Side-chain swaps in a minibinder for QueH

The starting design was an 87-residue helical minibinder, modelled against a mostly helical patch of the epoxyqueuosine reductase QueH from Synergistota. Nobody measured binding here: every structure and outcome is a computed prediction.

Target sequence: MGQSLRRPPKPKLLLHICCAPDATVPWPRLMEDFMVTGYFYGSNVHPGDEYLLRARAVEALARHLDGDVLFEPYDPEGWMDRTRRLEGEVEGGGRCGLCFALQLLQCAKRAVAGGFDHMCTTLTISPHKDPAGINRIGFAVSSLFGIRWVERVWRKGDGFKKSVSESRRLGLYRQRWCGCLWSMGGV

Starting binder sequence: SMFDDFEEILEELYEENKGKNPELEKKIRASMKVNKTLREKNDKDELAYWIIAFIEYLRKFKIESAKEKRKKLKKLIEKYRKKRLAQ

This is the structural model for those sequences.
Amino acid sequence: MGQSLRRPPKPKLLLHICCAPDATVPWPRLMEDFMVTGYFYGSNVHPGDEYLLRARAVEALARHLDGDVLFEPYDPEGWMDRTRRLEGEVEGGGRCGLCFALQLLQCAKRAVAGGFDHMCTTLTISPHKDPAGINRIGFAVSSLFGIRWVERVWRKGDGFKKSVSESRRLGLYRQRWCGCLWSMGGV
Amino acid sequence: SMFDDFEEILEELYEENKGKNPELEKKIRASMKVNKTLREKNDKDELAYWIIAFIEYLRKFKIESAKEKRKKLKKLIEKYRKKRLAQ
């Protein structure tokens, strides 16, 4: 052997990405300790042209980082059917919590199918969301599938400000409105 | 069953808070409809995520009945987690 010891392979982590700008800080940070694949759900984003803009931004970020990415097949009608049936009379923050749990559930299913050991989300970078609540939901959902939750509060240490700055430097598409209430403008 | 247990918890929470908080009453009624729909599909994973989100939703209410039901719901989710992972 040219080396005295081989390093153990980094554990595999599936990173739930809410949008490309929010992932600019978490993704490279997690790559220090994990074999990271990005995961973009996307079916909550409307209309289809807006989905394409956001998905292309995630792809561009993945290319910049030389990282792998998984795109959930775009199924806006299926998403609307599930959320209409499950939403009932829930409004505001209640619907946003259900949207996060649904995305993380699907992320966990993909993590099992792809042989991932860990899961994390970019959602805790938002200055408008409760990171403790997001981490509680993520832990509970991932635990159902035996996936280890990596708890992070990405907005700490000016994480959100850094993500805005980095997304501008990279020329990433920045959404101007909450397509599904969980972008930088709301949960 | 998990659907029966959730229904019982929802009924208790509803009766303890009937006439006191319209927002909570609406959410409980919505949860009962979701439970019925998911029982017909036997979709325990989808019910589990609804319950997880509902536990988080209940945290905004600073009342003893909500705190008590969150504890019961966490036990229900833990029971399901163990059963699911043993399969």

The binder's third helix lay across the middle of the site, reaching from target Arg82 over Leu98 to Ile137 and Arg136. Its second helix sat beside target Arg85 and Leu86, and its fourth rested on target Leu144 and Phe145. Each candidate was compared with the template, meaning the best design so far.

The first candidate combined K27A and E56N. Binder Lys27 only grazed the target, while binder Glu56 formed a salt bridge with target Arg136, touched Ile137 and sat near Asp130. My read on the pair: probably a loss in predicted affinity. Asn56 kept the Ile137 contact and hydrogen-bonded to Arg136, perhaps a poor substitute for a charge pair, though either swap could have been responsible.

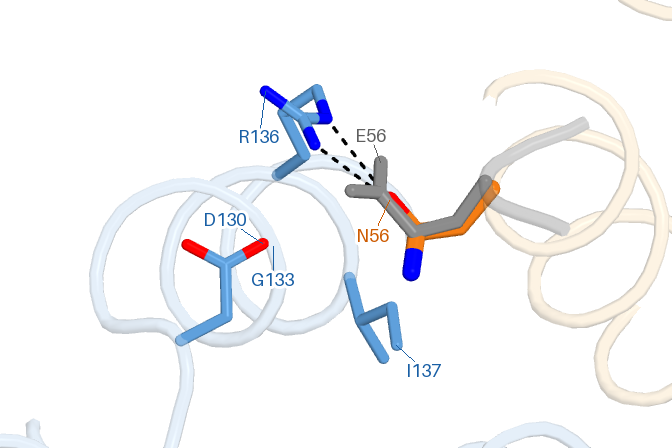
E56N beside target Asp130, Arg136 and Ile137, with the old side chain gray, the new one orange and target residues blue. Each close-up shows one of several predicted models, with close polar atoms joined by dashes; the text goes by what most predictions agree on, which may be fewer bonds.

Next came R29W with R59K. Binder Arg29 brushed target Glu89, and binder Arg59 lay against target Arg136 despite their shared positive charge. The predicted consequence was greatly weakened binding. Trp29 found no lasting partner, Lys59 stayed against Arg136, and binder Arg84 lost its hydrogen bond to the backbone of target Leu144. These contacts did not single out either swap.

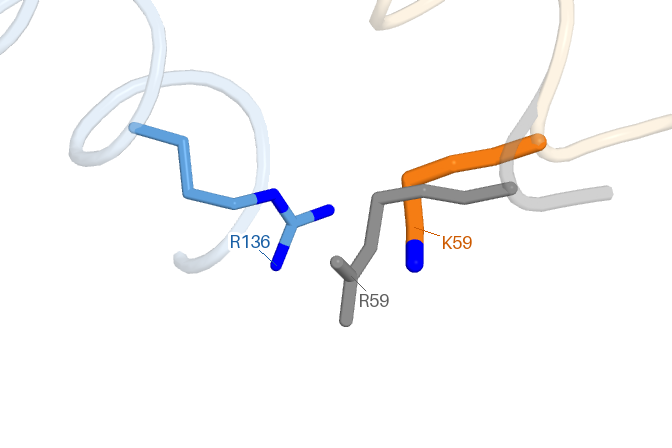
R59K beside target Arg136.

I52A shortened a binder side chain that nestled among target Ile137, Ala140, Val141 and Leu144. Given this swap, the binder was expected to bind far worse. It could no longer be placed reliably on the target, probably because alanine's lone methyl group could not cover that hydrophobic patch.

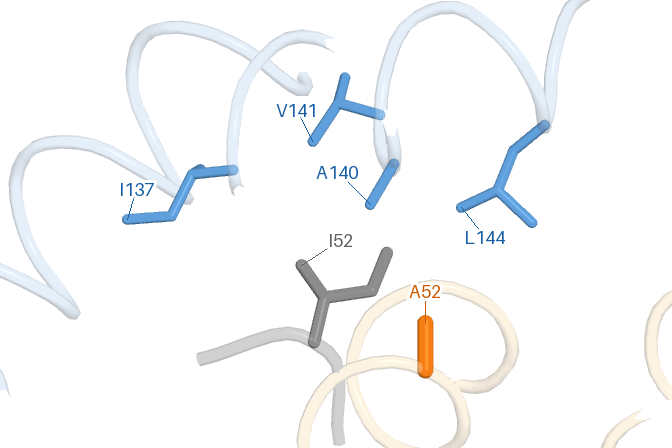
I52A with target Ile137, Ala140, Val141 and Leu144.

Another candidate paired R29M with R81E, changing the binder arginine that skimmed target Glu89 and the one resting on target Ser143 and Leu144. I read the prediction as a large loss in affinity. No dependable arrangement of the complex emerged. Reversing the charge at binder position 81 may have mattered, but that swap was not tested alone.

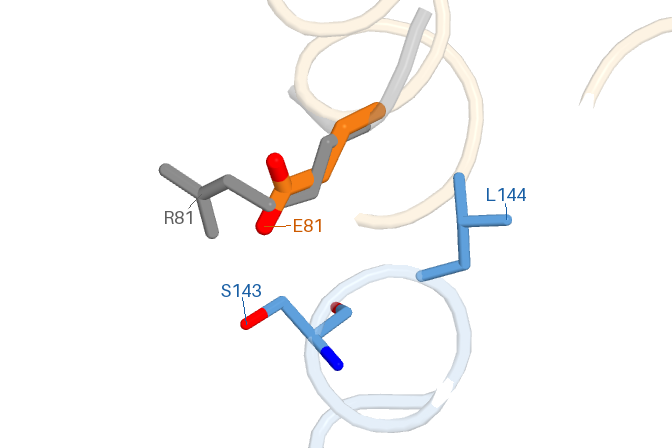
R81E beside target Ser143 and Leu144.

I52Y and E56Q together altered the binder's hydrophobic contact around target Val141 and its salt bridge to target Arg136. The computed result was much weaker binding, and the binder's position became uncertain. Tyrosine may have been too bulky for the space isoleucine filled, and glutamine lacks glutamate's charge; either could have contributed.

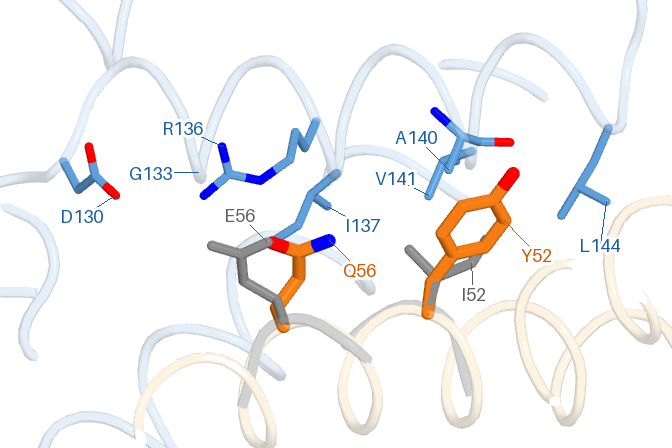
I52Y and E56Q laid onto the template's pose, near target Arg136, Ile137, Val141 and Leu144.

R59D put a negative charge where binder Arg59 had leaned on target Arg136. With it, the binder was predicted to hold the target far less well. Asp59 made no persistent contact and the binder shifted, its Asp45 meeting target Phe145 while its Ile52 left target Val141. Opposite charges look attractive on paper, but aspartate may have been unable to reproduce the way arginine lay against its neighbour.

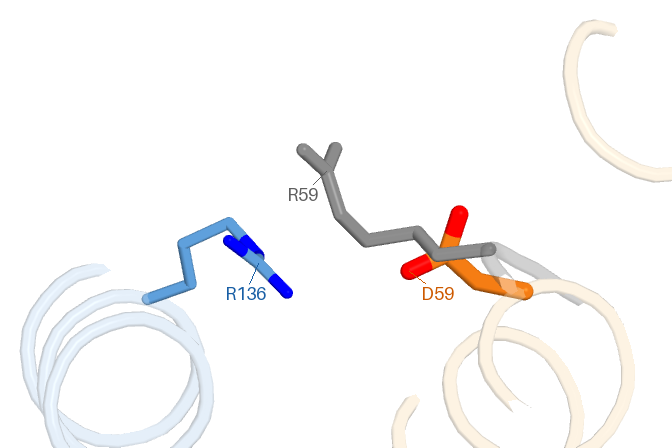
R59D beside target Arg136.

E56P placed proline in the binder's third helix, where Glu56 had paired with target Arg136 and touched Ile137. I took the prediction to mean a large loss in affinity. No convincing bound arrangement remained. Proline cannot form the salt bridge and lacks the backbone hydrogen that helps hold a helix together, so it may have disturbed both the contact and its support.

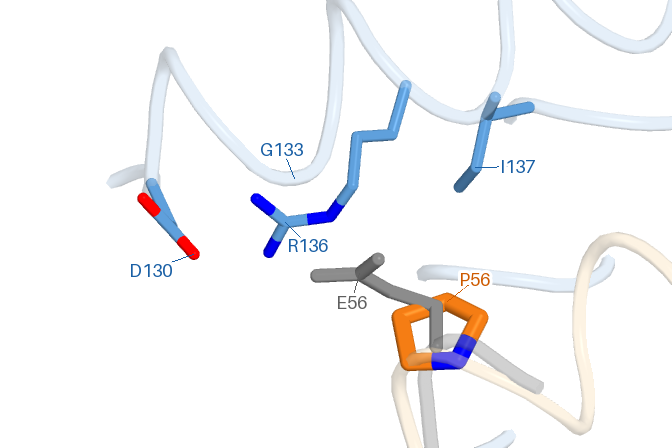
E56P near target Asp130, Gly133, Arg136 and Ile137.

V34L and R59Y enlarged binder Val34, which touched target Leu86, and replaced the binder arginine next to target Arg136. The consequence was a steep drop in predicted affinity. Leu34 now met target Arg85, Tyr59 still lay on Arg136, and binder Glu46 gained a salt bridge to Arg85. Nothing in those contacts clearly explained the drop.

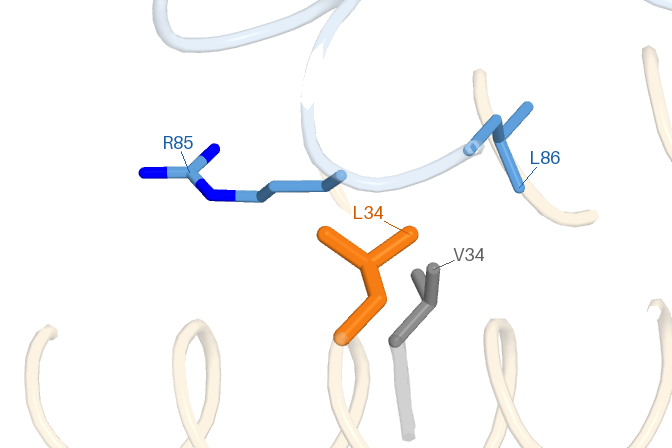
V34L beside target Arg85 and Leu86.

E46K reversed the charge of binder Glu46, which touched target Leu86 and formed a salt bridge with target Arg82. With this swap the binder was expected to bind much less well, and it had no trustworthy placement. Lysine presumably turned attraction into repulsion on a stretch of target carrying both Arg82 and Arg85.

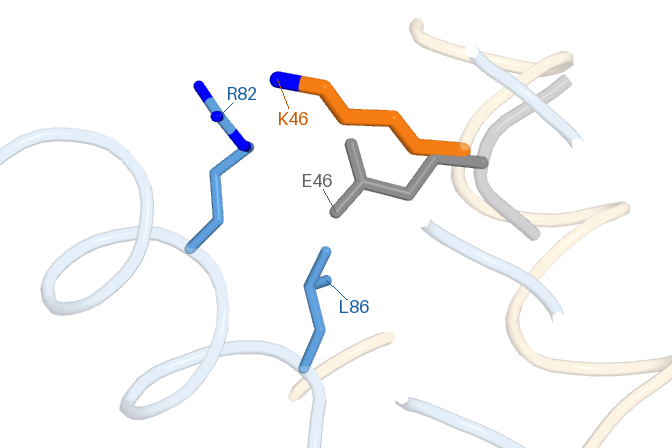
E46K beside target Arg82 and Leu86.

T37E arrived with W50Y. Binder Thr37 rested against target Arg85, and binder Trp50 against target Leu86 and Leu98. My read on these two: probably a gain in predicted affinity. Glu37 formed a salt bridge with Arg85, while the smaller Tyr50 kept only the Leu98 contact. The new charge pair was a plausible reason, though the tyrosine may have contributed. Both swaps went forward, and this candidate replaced the starting design as the template.

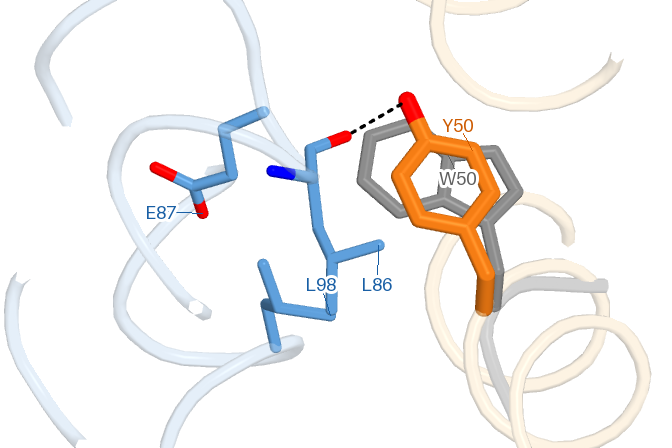
W50Y near target Leu86, Glu87 and Leu98.

E56W introduced a large aromatic side chain at binder Glu56, which in the new template still bridged to target Arg136 and lay against Ile137. The modelled consequence was severely weakened binding, with no reliable position for the binder. Tryptophan gave up the charge pair, and its bulk may also have crowded the target surface.

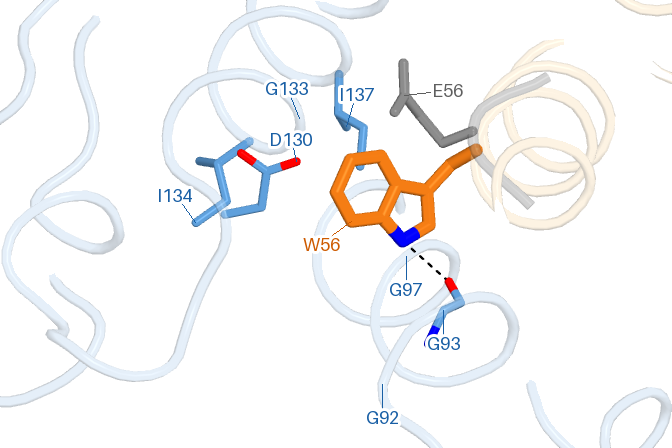
E56W near target Gly93, Gly97, Asp130, Gly133, Ile134 and Ile137.

K27I was combined with E56T. Binder Lys27 had no consistent target partner in this template, whereas Glu56 engaged target Arg136 and Ile137. Given both swaps, the binder was predicted to bind far worse. Ile27 just reached target Leu86, and Thr56 kept Ile137 but lost Arg136. The missing salt bridge seemed the likelier cause, in line with the other swaps at position 56, although this pair did not isolate it.

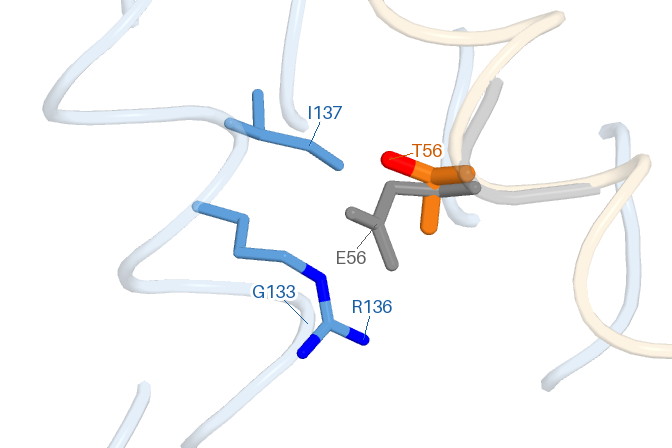
E56T beside target Gly133, Arg136 and Ile137.

E37K flipped the charge of the binder glutamate paired with target Arg85. My reading was a probable loss in computed affinity. Lys37 made only glancing contact with Arg85, and the salt bridge was gone. Since binder Tyr50 stayed unchanged, this suggested that the charge at position 37 mattered in itself.

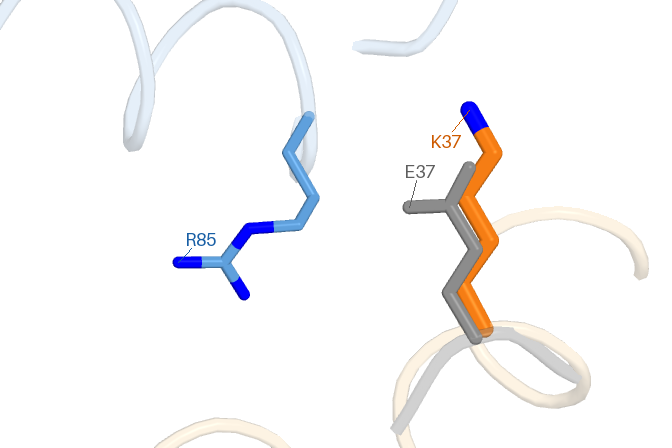
E37K beside target Arg85.

R81L replaced binder Arg81, which rested on target Ser143 and Leu144 and hydrogen-bonded to the Ser143 backbone. The predicted consequence was much weaker binding. Leu81 touched both residues but could not make the hydrogen bond. Binder Ala48 picked up target Leu144, while binder Leu85 lost target Phe145 and Gly146. The arginine may have helped seat this end of the fourth helix.

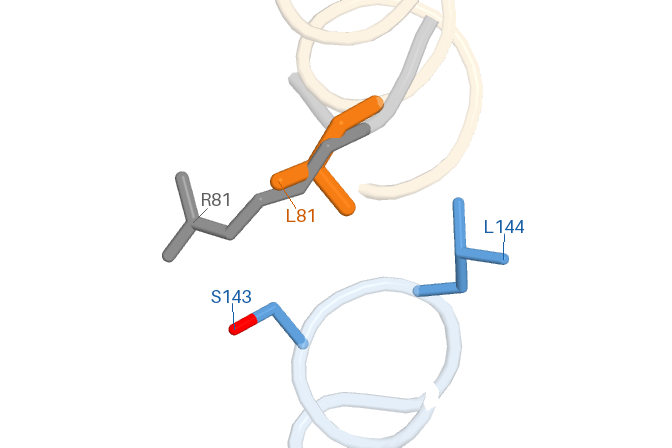
R81L beside target Ser143 and Leu144.

Y49A trimmed binder Tyr49, which lay among target Leu98, Ala101, Leu102 and Leu105. With this swap, the binder was expected to bind far better. Ala49 touched only Ala101 and Leu105, so the contacts alone did not explain the gain. Perhaps the tyrosine ring had been too large for the gap, and a methyl group let the helices settle together more comfortably. The swap was kept.

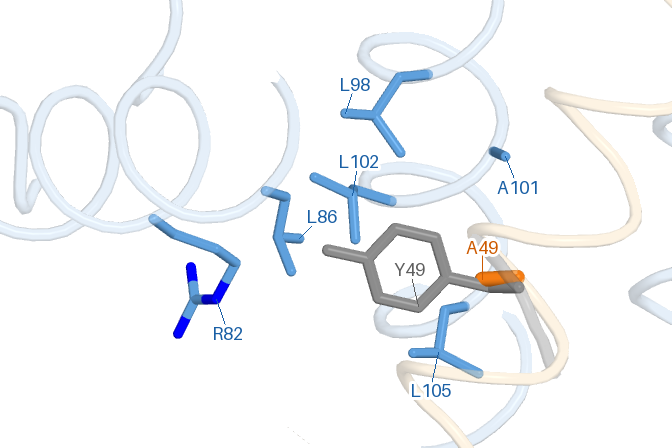
Y49A with target Leu98, Ala101, Leu102 and Leu105.

That candidate was the best overall. It carried T37E, Y49A and W50Y, had a confidently modelled interface, and was predicted to bind far better than the starting design.

Final binder sequence: SMFDDFEEILEELYEENKGKNPELEKKIRASMKVNKELREKNDKDELAAYIIAFIEYLRKFKIESAKEKRKKLKKLIEKYRKKRLAQ

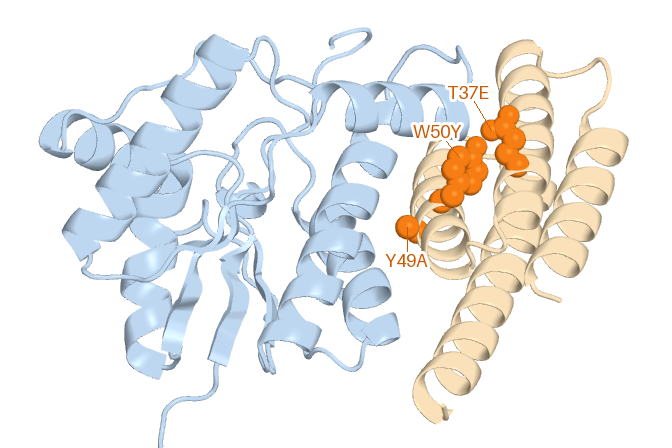
The whole final complex, with the target pale blue, the binder pale orange and the side chains changed by T37E, Y49A and W50Y as orange spheres.

The predictions favored a binder whose third helix carried the interface with carefully sized hydrophobic side chains. At binder position 52 that meant isoleucine against target Ile137, Ala140 and Val141, where alanine fared badly. At position 49, facing target Ala101 and Leu105, alanine was much preferred to tyrosine. Binder Tyr50 and Ala53 covered target Leu98, though neither was tested alone.

Around that core, the predictions favored glutamates at binder positions 37, 46 and 56, paired with target Arg85, Arg82 and Arg136 respectively. They also favored keeping binder Arg81 beside target Ser143 and Leu144, and binder Arg59 against target Arg136 despite the like charges. The swaps to avoid, on this evidence, were lysine at 37 or 46, aspartate at 59, leucine at 81, and uncharged replacements for Glu56, particularly proline or tryptophan.